# Nanobody substitutions against the IPT/TIG domain of BACOVA_02650

The target is the IPT/TIG domain of BACOVA_02650 from Bacteroides ovatus.

Target sequence: PVVTAVSSTMPVVGSTVTITGQNFIEVSRVNINGEFDIPVGDITTSNTFDEISFVLPQAPTQSGHISVTAIGG

Starting nanobody, numbered sequentially rather than by an antibody scheme: QVQLVESGGGLVQPGGSLRLSCAASGFTLSDYLNSWVRQAPGEGFEWVSSIDDDGTTKDGDSAKGRFTTSRDDAKNTLYLQMSNLQPEDTGVYYCATRRSKYYRGRLLSWGQGTQVTVSS

This is the structural model for those sequences.
């Protein structure tokens, strides 16, 4: 998959984070800043496989990157 | 006994056309989002197009203007009409299903794929 945008680099706990990209097909992992994973059952994917979203369950210790694992390319 | 079976692939010349079929059994396609995805050798999967449970279609960038997705509810079959095919369209084409709009978790079902080869 390719990530092209994130709704916020400093989201608050309990808010919805939206990641825009391409080919979010069969998303198996979303990792926040190398620190924690979003449970797969909590990840929502759009009909066109170009957005994923989730409610942030905990604060990362610093701003950083989001890693998405999927079979899309 | 949920099953999706793709067919209709083959070898075509650049500029040619193919119609792919995906026959579903064990469930009703029009209750779900139906998608075409493809995979070229050594690459990841690429979304091609989708048709929603209400019949609304959406196309990926690679399909716009060239491919048409349709569904025949009486036959419980999904189609992809492909035209003006180019070598970069070569790959295995799959149909897949999931709940409409946004969904959580994994896709409900995948077919085994049908090979499309575009070569001069």
């Amino acid at each position: 998959p390719v990530v092209t945008a994130v709704s916020s680099t400093m989201p608050v706990v309990g808010s919805t984070v939206t990641i825009t990209g391409q080919n979010f097909i069969e998303v198996s992992r979303v990792n926040i800043n190398g620190e924690f994973d979003i449970p797969v059952g909590d990840i929502t994917t759009s009909n066109t496989f170009d957005e994923i979203s989730f409610v942030l369950p905990q604060a990362p210790t610093q701003s950083g990157h989001i890693s998405v694992t999927a079979i899309g390319g | 006994q949920v099953q999706l079976v793709e067919s209709g692939g083959g070898l075509v010349q650049p500029g040619g056309s193919l119609r792919l079929s995906c026959a579903a059994s064990g469930f009703t396609l029009s209750d779900y989002l139906n998608s075409w995805v493809r995979q070229a050798p050594g690459e990841g999967f690429e979304w091609v197009s989708s048709i929603d449970d209400d019949g609304t279609t959406k196309d990926g960038d690679s399909a716009k203007g060239r491919f048409t997705t349709s569904r025949d509810d009486a036959k419980n079959t999904l189609y992809l009409q492909m035209s003006n095919l180019q070598p970069e369209d070569t790959g295995v084409y799959y149909c897949a299903t999931r709940r409409s709009k946004y969904y959580r978790g994994r896709l409900l079902s995948w077919g085994q794929g049908t090979q499309v080869t575009v070569s001069s």

All structures and binding outcomes here are computed predictions, not measurements.

## R98Q, Y102H and R106L

Where these CDR3 substitutions are made, predicted affinity slips. Two positive charges are removed, but neither design has a reliable pose, so contacts cannot explain the loss. The starting nanobody remains the parent sequence.

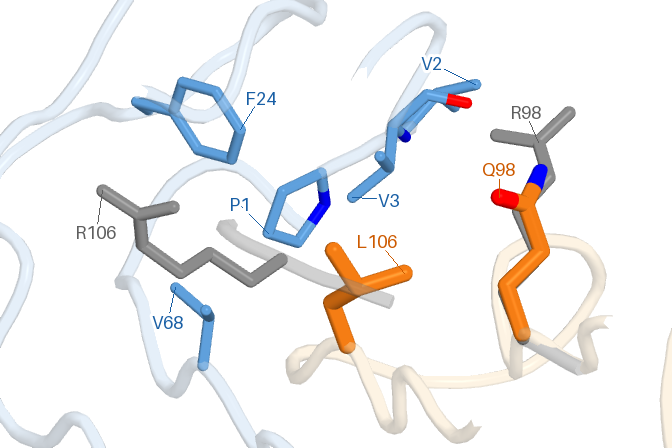
R98Q and R106L near target Pro1, Val2, Val3, Phe24 and Val68, with the parent overlaid on the variant's pose (old side chains gray, new orange, target blue). These views use one predicted model apiece and draw its polar contacts as dashes; the text follows the consensus of the predictions, so the two can differ.

## S35D, K101G and L107F

These substitutions likely make the nanobody a tighter binder than the parent sequence. A defined pose emerges. In CDR3, Phe107 packs against target Ile25 and Phe49, a hydrophobic patch suited to an aromatic ring, while its backbone hydrogen-bonds to target Glu26. The Gly101 backbone bonds to target Asn47, and Asp35 in CDR1 grazes target Phe49. All three carry forward, their separate contributions unknown.

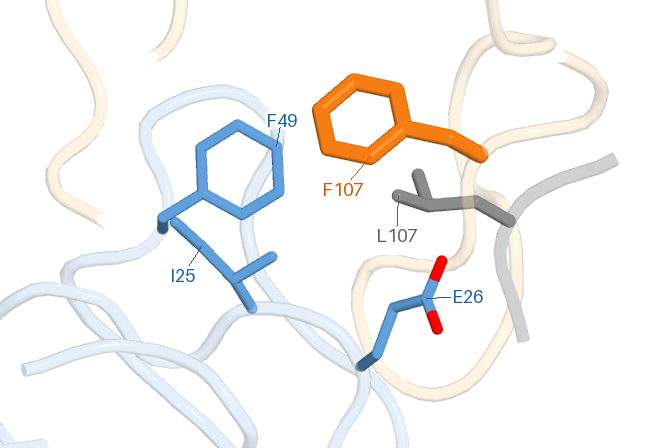
L107F beside target Ile25, Glu26 and Phe49.

## D35N, R98S and G105D

Compared with the parent sequence, this variant is predicted to bind far worse. It has no reliable pose. In the parent, Arg98 of CDR3 lies against target Asn47 and Phe49 and hydrogen-bonds to the Asn47 backbone, a reach serine probably lacks. Gly105 makes backbone bonds with target Glu26 and Thr45, so aspartate there could bring like charges together. Asn35 also removes a charge near target Phe49.

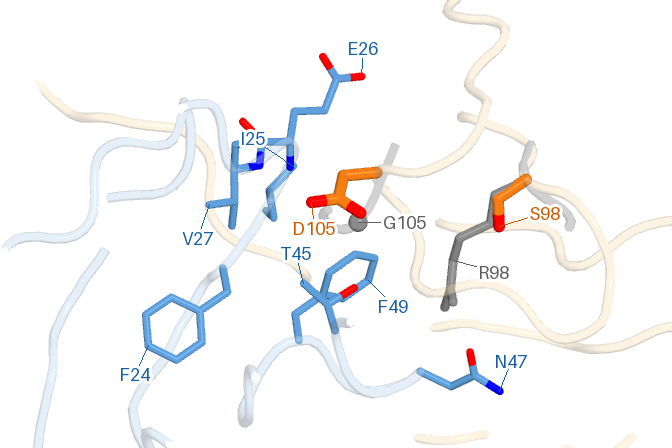
G105D and R98S overlaid on the parent's pose, near target Glu26, Thr45, Asn47 and Phe49.

## R98E, Y102S, R104G and F107V

If these substitutions go ahead, the parent sequence is expected to be much the better binder. Again no dependable pose forms. Glu98 reverses a charge beside target Asn47, and Val107 removes the ring from target Ile25 and Phe49. Gly104 gives up an arginine that packs on target Val27 and Val40, while Ser102 replaces a tyrosine that only brushes target Thr45. Any of these could contribute.

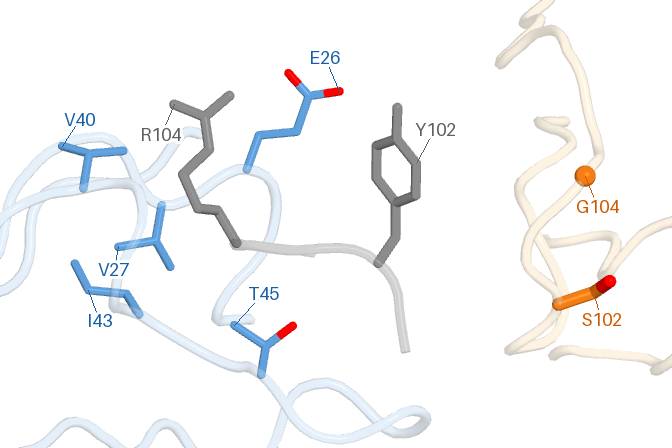
R104G and Y102S overlaid on the parent's pose, near target Glu26, Val27, Val40 and Thr45.

## S50H, T57I, Y102K and R104T

With these substitutions, the binder is predicted to hold the target more firmly. In CDR2, Ser50 makes no lasting contact, whereas His50 packs against target Asn47 and hydrogen-bonds to its backbone, plausibly because the polar ring reaches farther. Position 57 stays out of contact.

CDR3 rearranges its contacts. Lys102 grazes target Thr44 instead of Thr45. Thr104 loses arginine's packing and its backbone bonds to target Glu26 and Val27, and lightly meets target Thr45 and Asn47. Binder Arg106 gains a bond to the target Val27 backbone, while binder Ser100 and Gly105 lose bonds to target Asn47 and Thr45, respectively. All four substitutions join the parent sequence, and none can be credited alone.

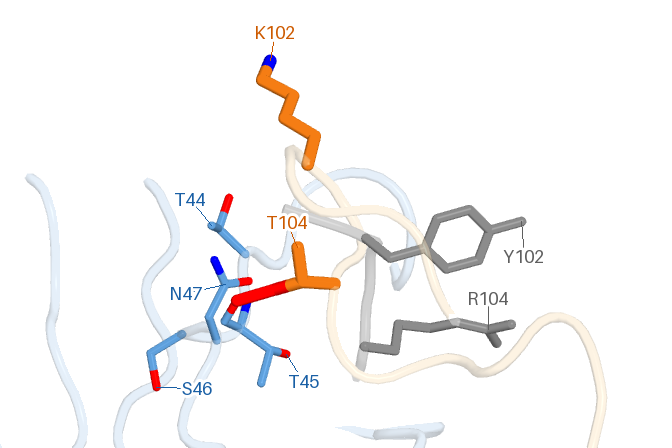
R104T and Y102K near target Thr44, Thr45, Ser46 and Asn47, with the parent overlaid on the variant's pose.

## R99P and L108S

Where this pair is introduced, modelled affinity climbs. Neither CDR3 position makes steady contact before or after, so the interface offers no direct explanation. Proline might stiffen the loop in a useful shape. Both substitutions carry forward.

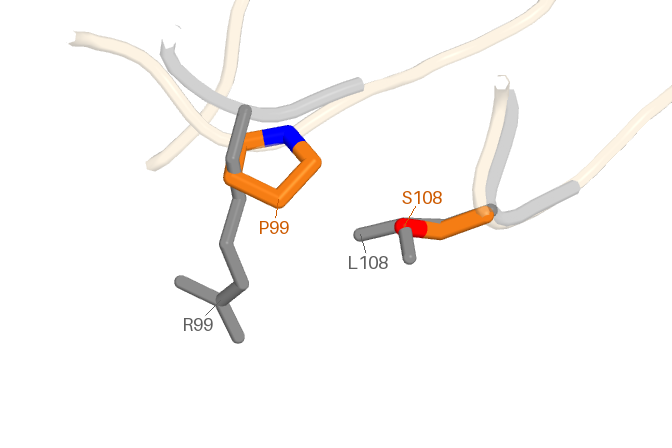
R99P and L108S, with no target residue close enough to draw.

## G105T and R106K

These substitutions likely make the nanobody a looser binder than the parent sequence. Thr105 packs on target Thr45 and Phe49 but loses glycine's backbone bond to target Glu26. Arg106 forms a salt bridge with that glutamate and bonds to the target Val27 backbone, whereas Lys106, though still positive, only skims Glu26. Binder Trp110 also loses its bond to Glu26. The new packing apparently fails to compensate.

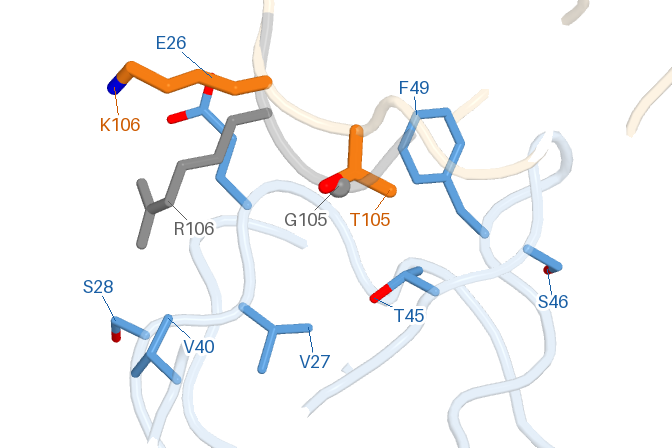
G105T and R106K near target Glu26, Val27, Thr45 and Phe49.

## K58H and T104R

Set against the parent sequence, this variant is predicted to bind worse. Lys58 in CDR2 packs on target Thr48, which the shorter histidine hardly reaches. The restored Arg104 packs on target Asn47, replacing threonine's light touch on target Thr45, without recovering its earlier contacts. Lost packing at 58 may contribute, but the effects are not separated.

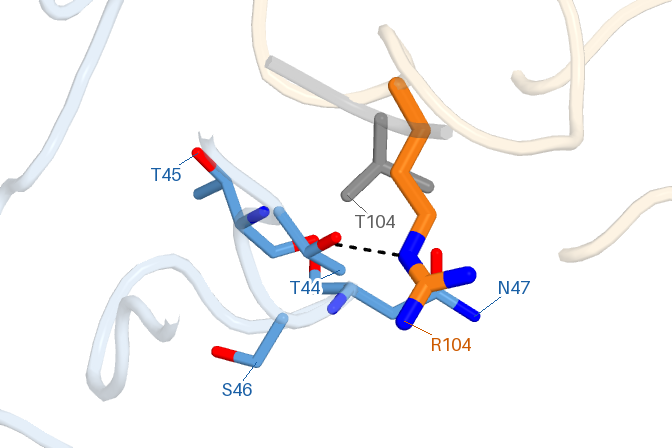
T104R beside target Thr44, Thr45, Ser46 and Asn47.

## T104D, G105D and F107W

If these substitutions go ahead, the parent sequence is expected to remain by far the better binder. The variant has no trustworthy pose. Aspartates replace a threonine grazing target Thr45 and a glycine bonded to target Glu26, which may repel the added charge. Tryptophan remains aromatic but may be too bulky where Phe107 meets target Phe49.

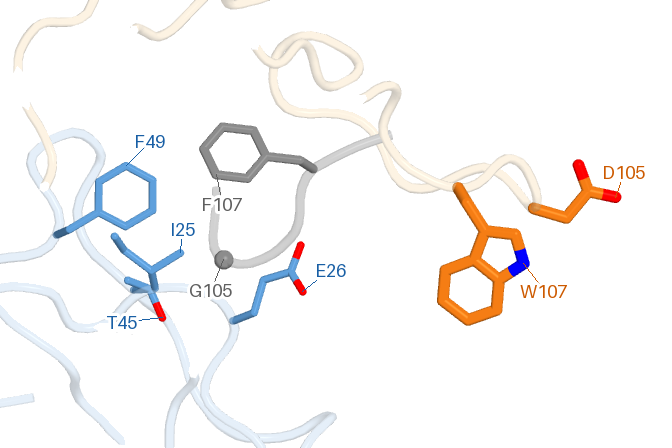
F107W and G105D overlaid on the parent's pose, near target Ile25, Glu26, Thr45 and Phe49.

## D35G, T104S and F107I

With these substitutions, the modelled binder holds the target far less firmly. No convincing pose remains. Asp35 and Thr104 have only light contacts to lose, with target Phe49 and Thr45. Ile107 stays hydrophobic but lacks the flat ring that meets Phe49, so shape may matter, although the other changes could equally be responsible.

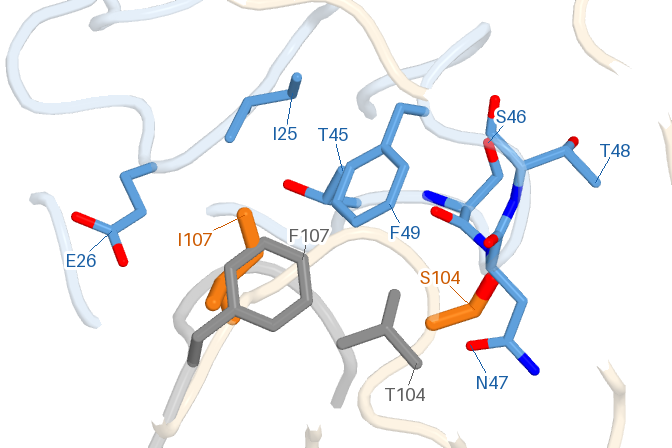
F107I and T104S overlaid on the parent's pose, near target Ile25, Glu26, Thr45 and Phe49.

## R98T and G105L

Where these substitutions are made, predicted affinity falls steeply. The pose becomes uncertain. Threonine is probably too short to reproduce Arg98's hydrogen bonds to target Asn47 and packing on target Phe49. Leucine at 105 adds bulk without charge beside target Glu26, suggesting that crowding or lost glycine flexibility could matter there.

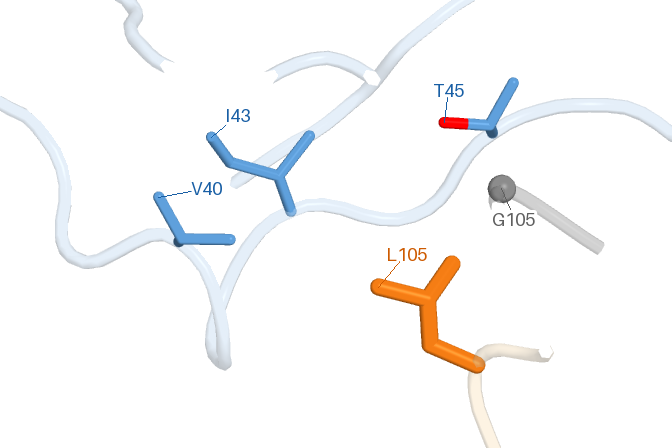
G105L overlaid on the parent's pose, near target Val40, Ile43 and Thr45.

## R106G

R106G likely makes the binder neither tighter nor looser than the parent sequence. Gly106 only brushes target Glu26, losing the salt bridge and the bond to target Val27. Binder Gly105 and Trp110 also lose bonds to Glu26, and binder Arg98 loses its bond to the target Asn47 side chain.

New backbone bonds may compensate, joining binder Gly101 and Lys102 to target Asn47, and binder Thr104 to target Thr45. The salt bridge thus appears dispensable when the loop can bond elsewhere. The parent keeps Arg106.

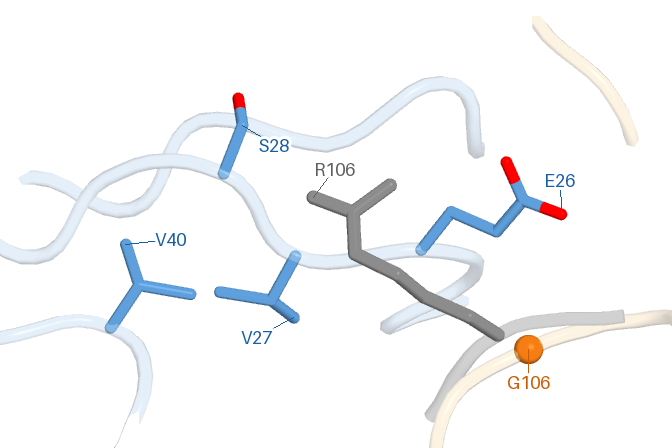
R106G near target Glu26, Val27, Ser28 and Val40.

## D35I

Compared with the parent sequence, the D35I variant is predicted to bind far worse. Isoleucine packs on target Phe49, which aspartate only grazes, and binder Leu33 gains packing on target Asn47. However, binder Arg98 trades its bonds to Asn47 for the backbones of target Thr45 and Ser46, and binder Gly105 loses its bond to target Glu26.

This single substitution shows that added hydrophobic contact need not help. Asp35 may position Arg98 through its charge, an inference consistent with the earlier asparagine and glycine variants.

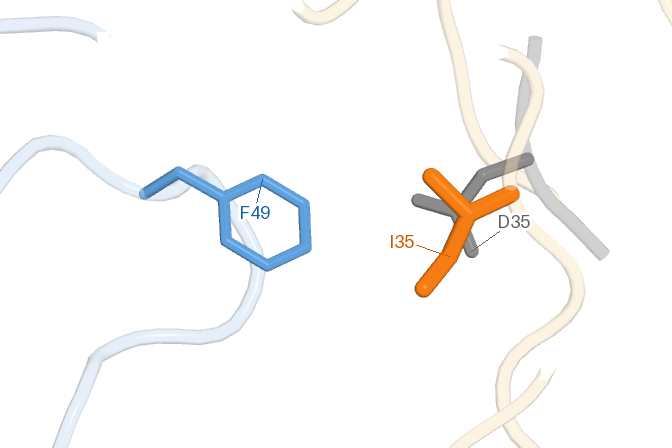
D35I beside target Phe49.

## G101T

If G101T goes ahead, the parent sequence is expected to be outperformed as a binder. Gly101 lightly touches target Asn47, whereas Thr101 makes no steady contact, so contacts do not explain the gain. Threonine may restrain CDR3 helpfully. It carries forward.

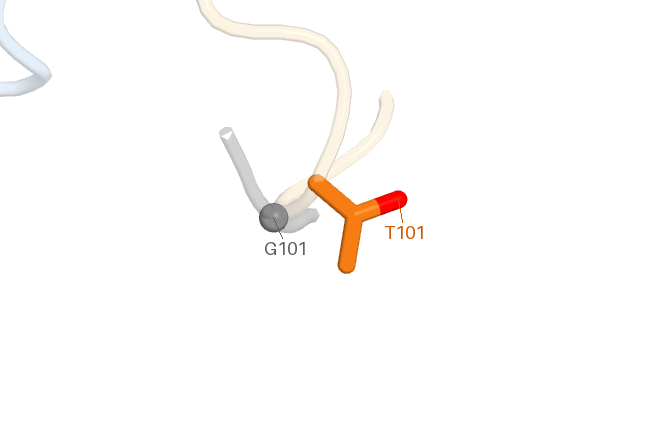
G101T, with no target residue close enough to draw.

## L33H, H50S, S100T and T104N

With these substitutions, the binder is predicted to hold the target much less firmly. Ser50 only skims target Asn47, losing histidine's packing and hydrogen bond, a plausible but unisolated cause. In CDR1, His33 grazes Asn47 as leucine does. Thr100 and Asn104 lose light contacts with target Asn47 and Thr45, although binder Tyr103 gains packing on Thr45.

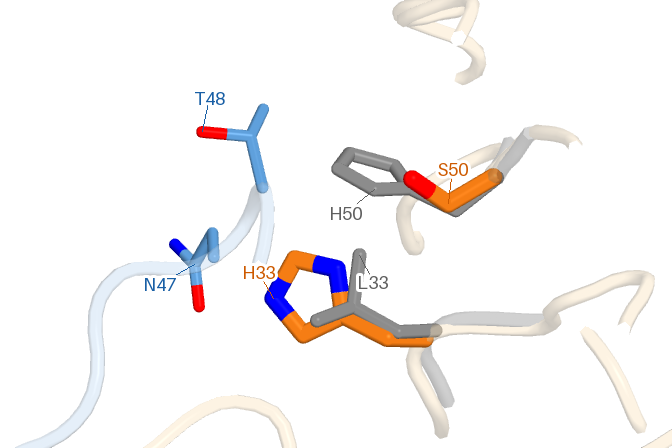
H50S and L33H near target Asn47 and Thr48.

## R98D and R106Y

Where this pair is introduced, computed affinity drops sharply. No reliable pose is found. Asp98 reverses the charge and shortens the side chain that spans target Asn47 and Phe49. Tyr106 replaces the arginine contacting target Glu26 and Val27. Since glycine is tolerated at 106, position 98 is the likelier cause, though tyrosine's bulk could also interfere.

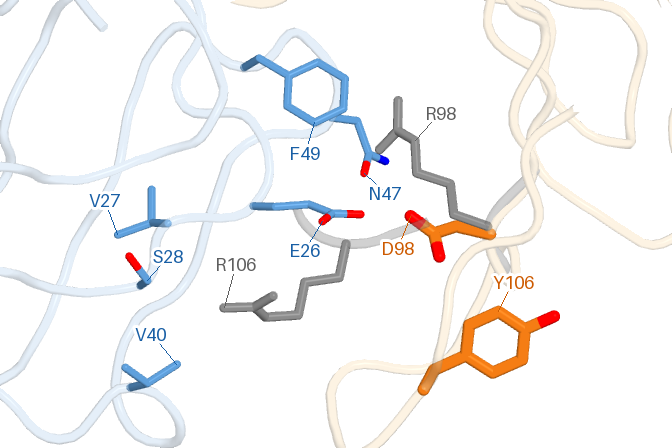
R106Y and R98D overlaid on the parent's pose, near target Glu26, Val27, Asn47 and Phe49.

## The best design and what the target favors

The best design carries S35D, S50H, T57I, R99P, K101T, Y102K, R104T, L107F and L108S. It is predicted to bind far better than the start, with moderate confidence in its interface.

Final sequence: QVQLVESGGGLVQPGGSLRLSCAASGFTLSDYLNDWVRQAPGEGFEWVSHIDDDGTIKDGDSAKGRFTTSRDDAKNTLYLQMSNLQPEDTGVYYCATRPSTKYTGRFSSWGQGTQVTVSS

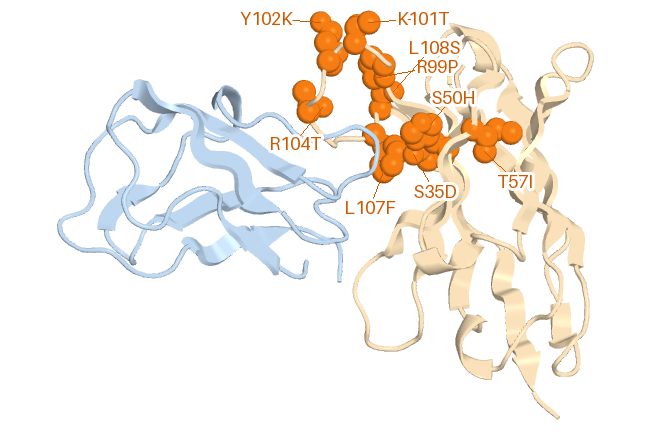
The final complex, with the target pale blue, the binder pale orange and side chains that differ from the start as orange spheres.

The predictions favor a binder that grips the target's loops around Ile25 and Glu26 and from Thr45 to Phe49. Long, polar Arg98 and the ring of His50 supply packing and hydrogen bonds at target Asn47. Phe107 covers target Ile25 and Phe49, Lys58 packs on target Thr48, and the backbones of Tyr103 and Gly105 bond to target Thr45 and Glu26.

The untested framework positions also contribute. Binder Phe45 and Trp110 pack on target Ile71, with Trp110 also bonding to target Glu26. Binder Glu46 and Trp47 meet target Asn23, and Trp47 also packs on target Thr48 and Phe49.

The predictions favor keeping aspartate at binder position 35, arginine at 98, histidine at 50, glycine at 105 and phenylalanine at 107, with threonine over glycine at 101. Only the preferences at 35 and 101 rest on single substitutions. Position 106 accepts glycine as well as arginine. The changes to avoid, by these predictions, are isoleucine at 35, shorter or acidic residues at 98, added bulk or negative charge at 105, and trading the phenyl ring at 107 for a branched or larger side chain.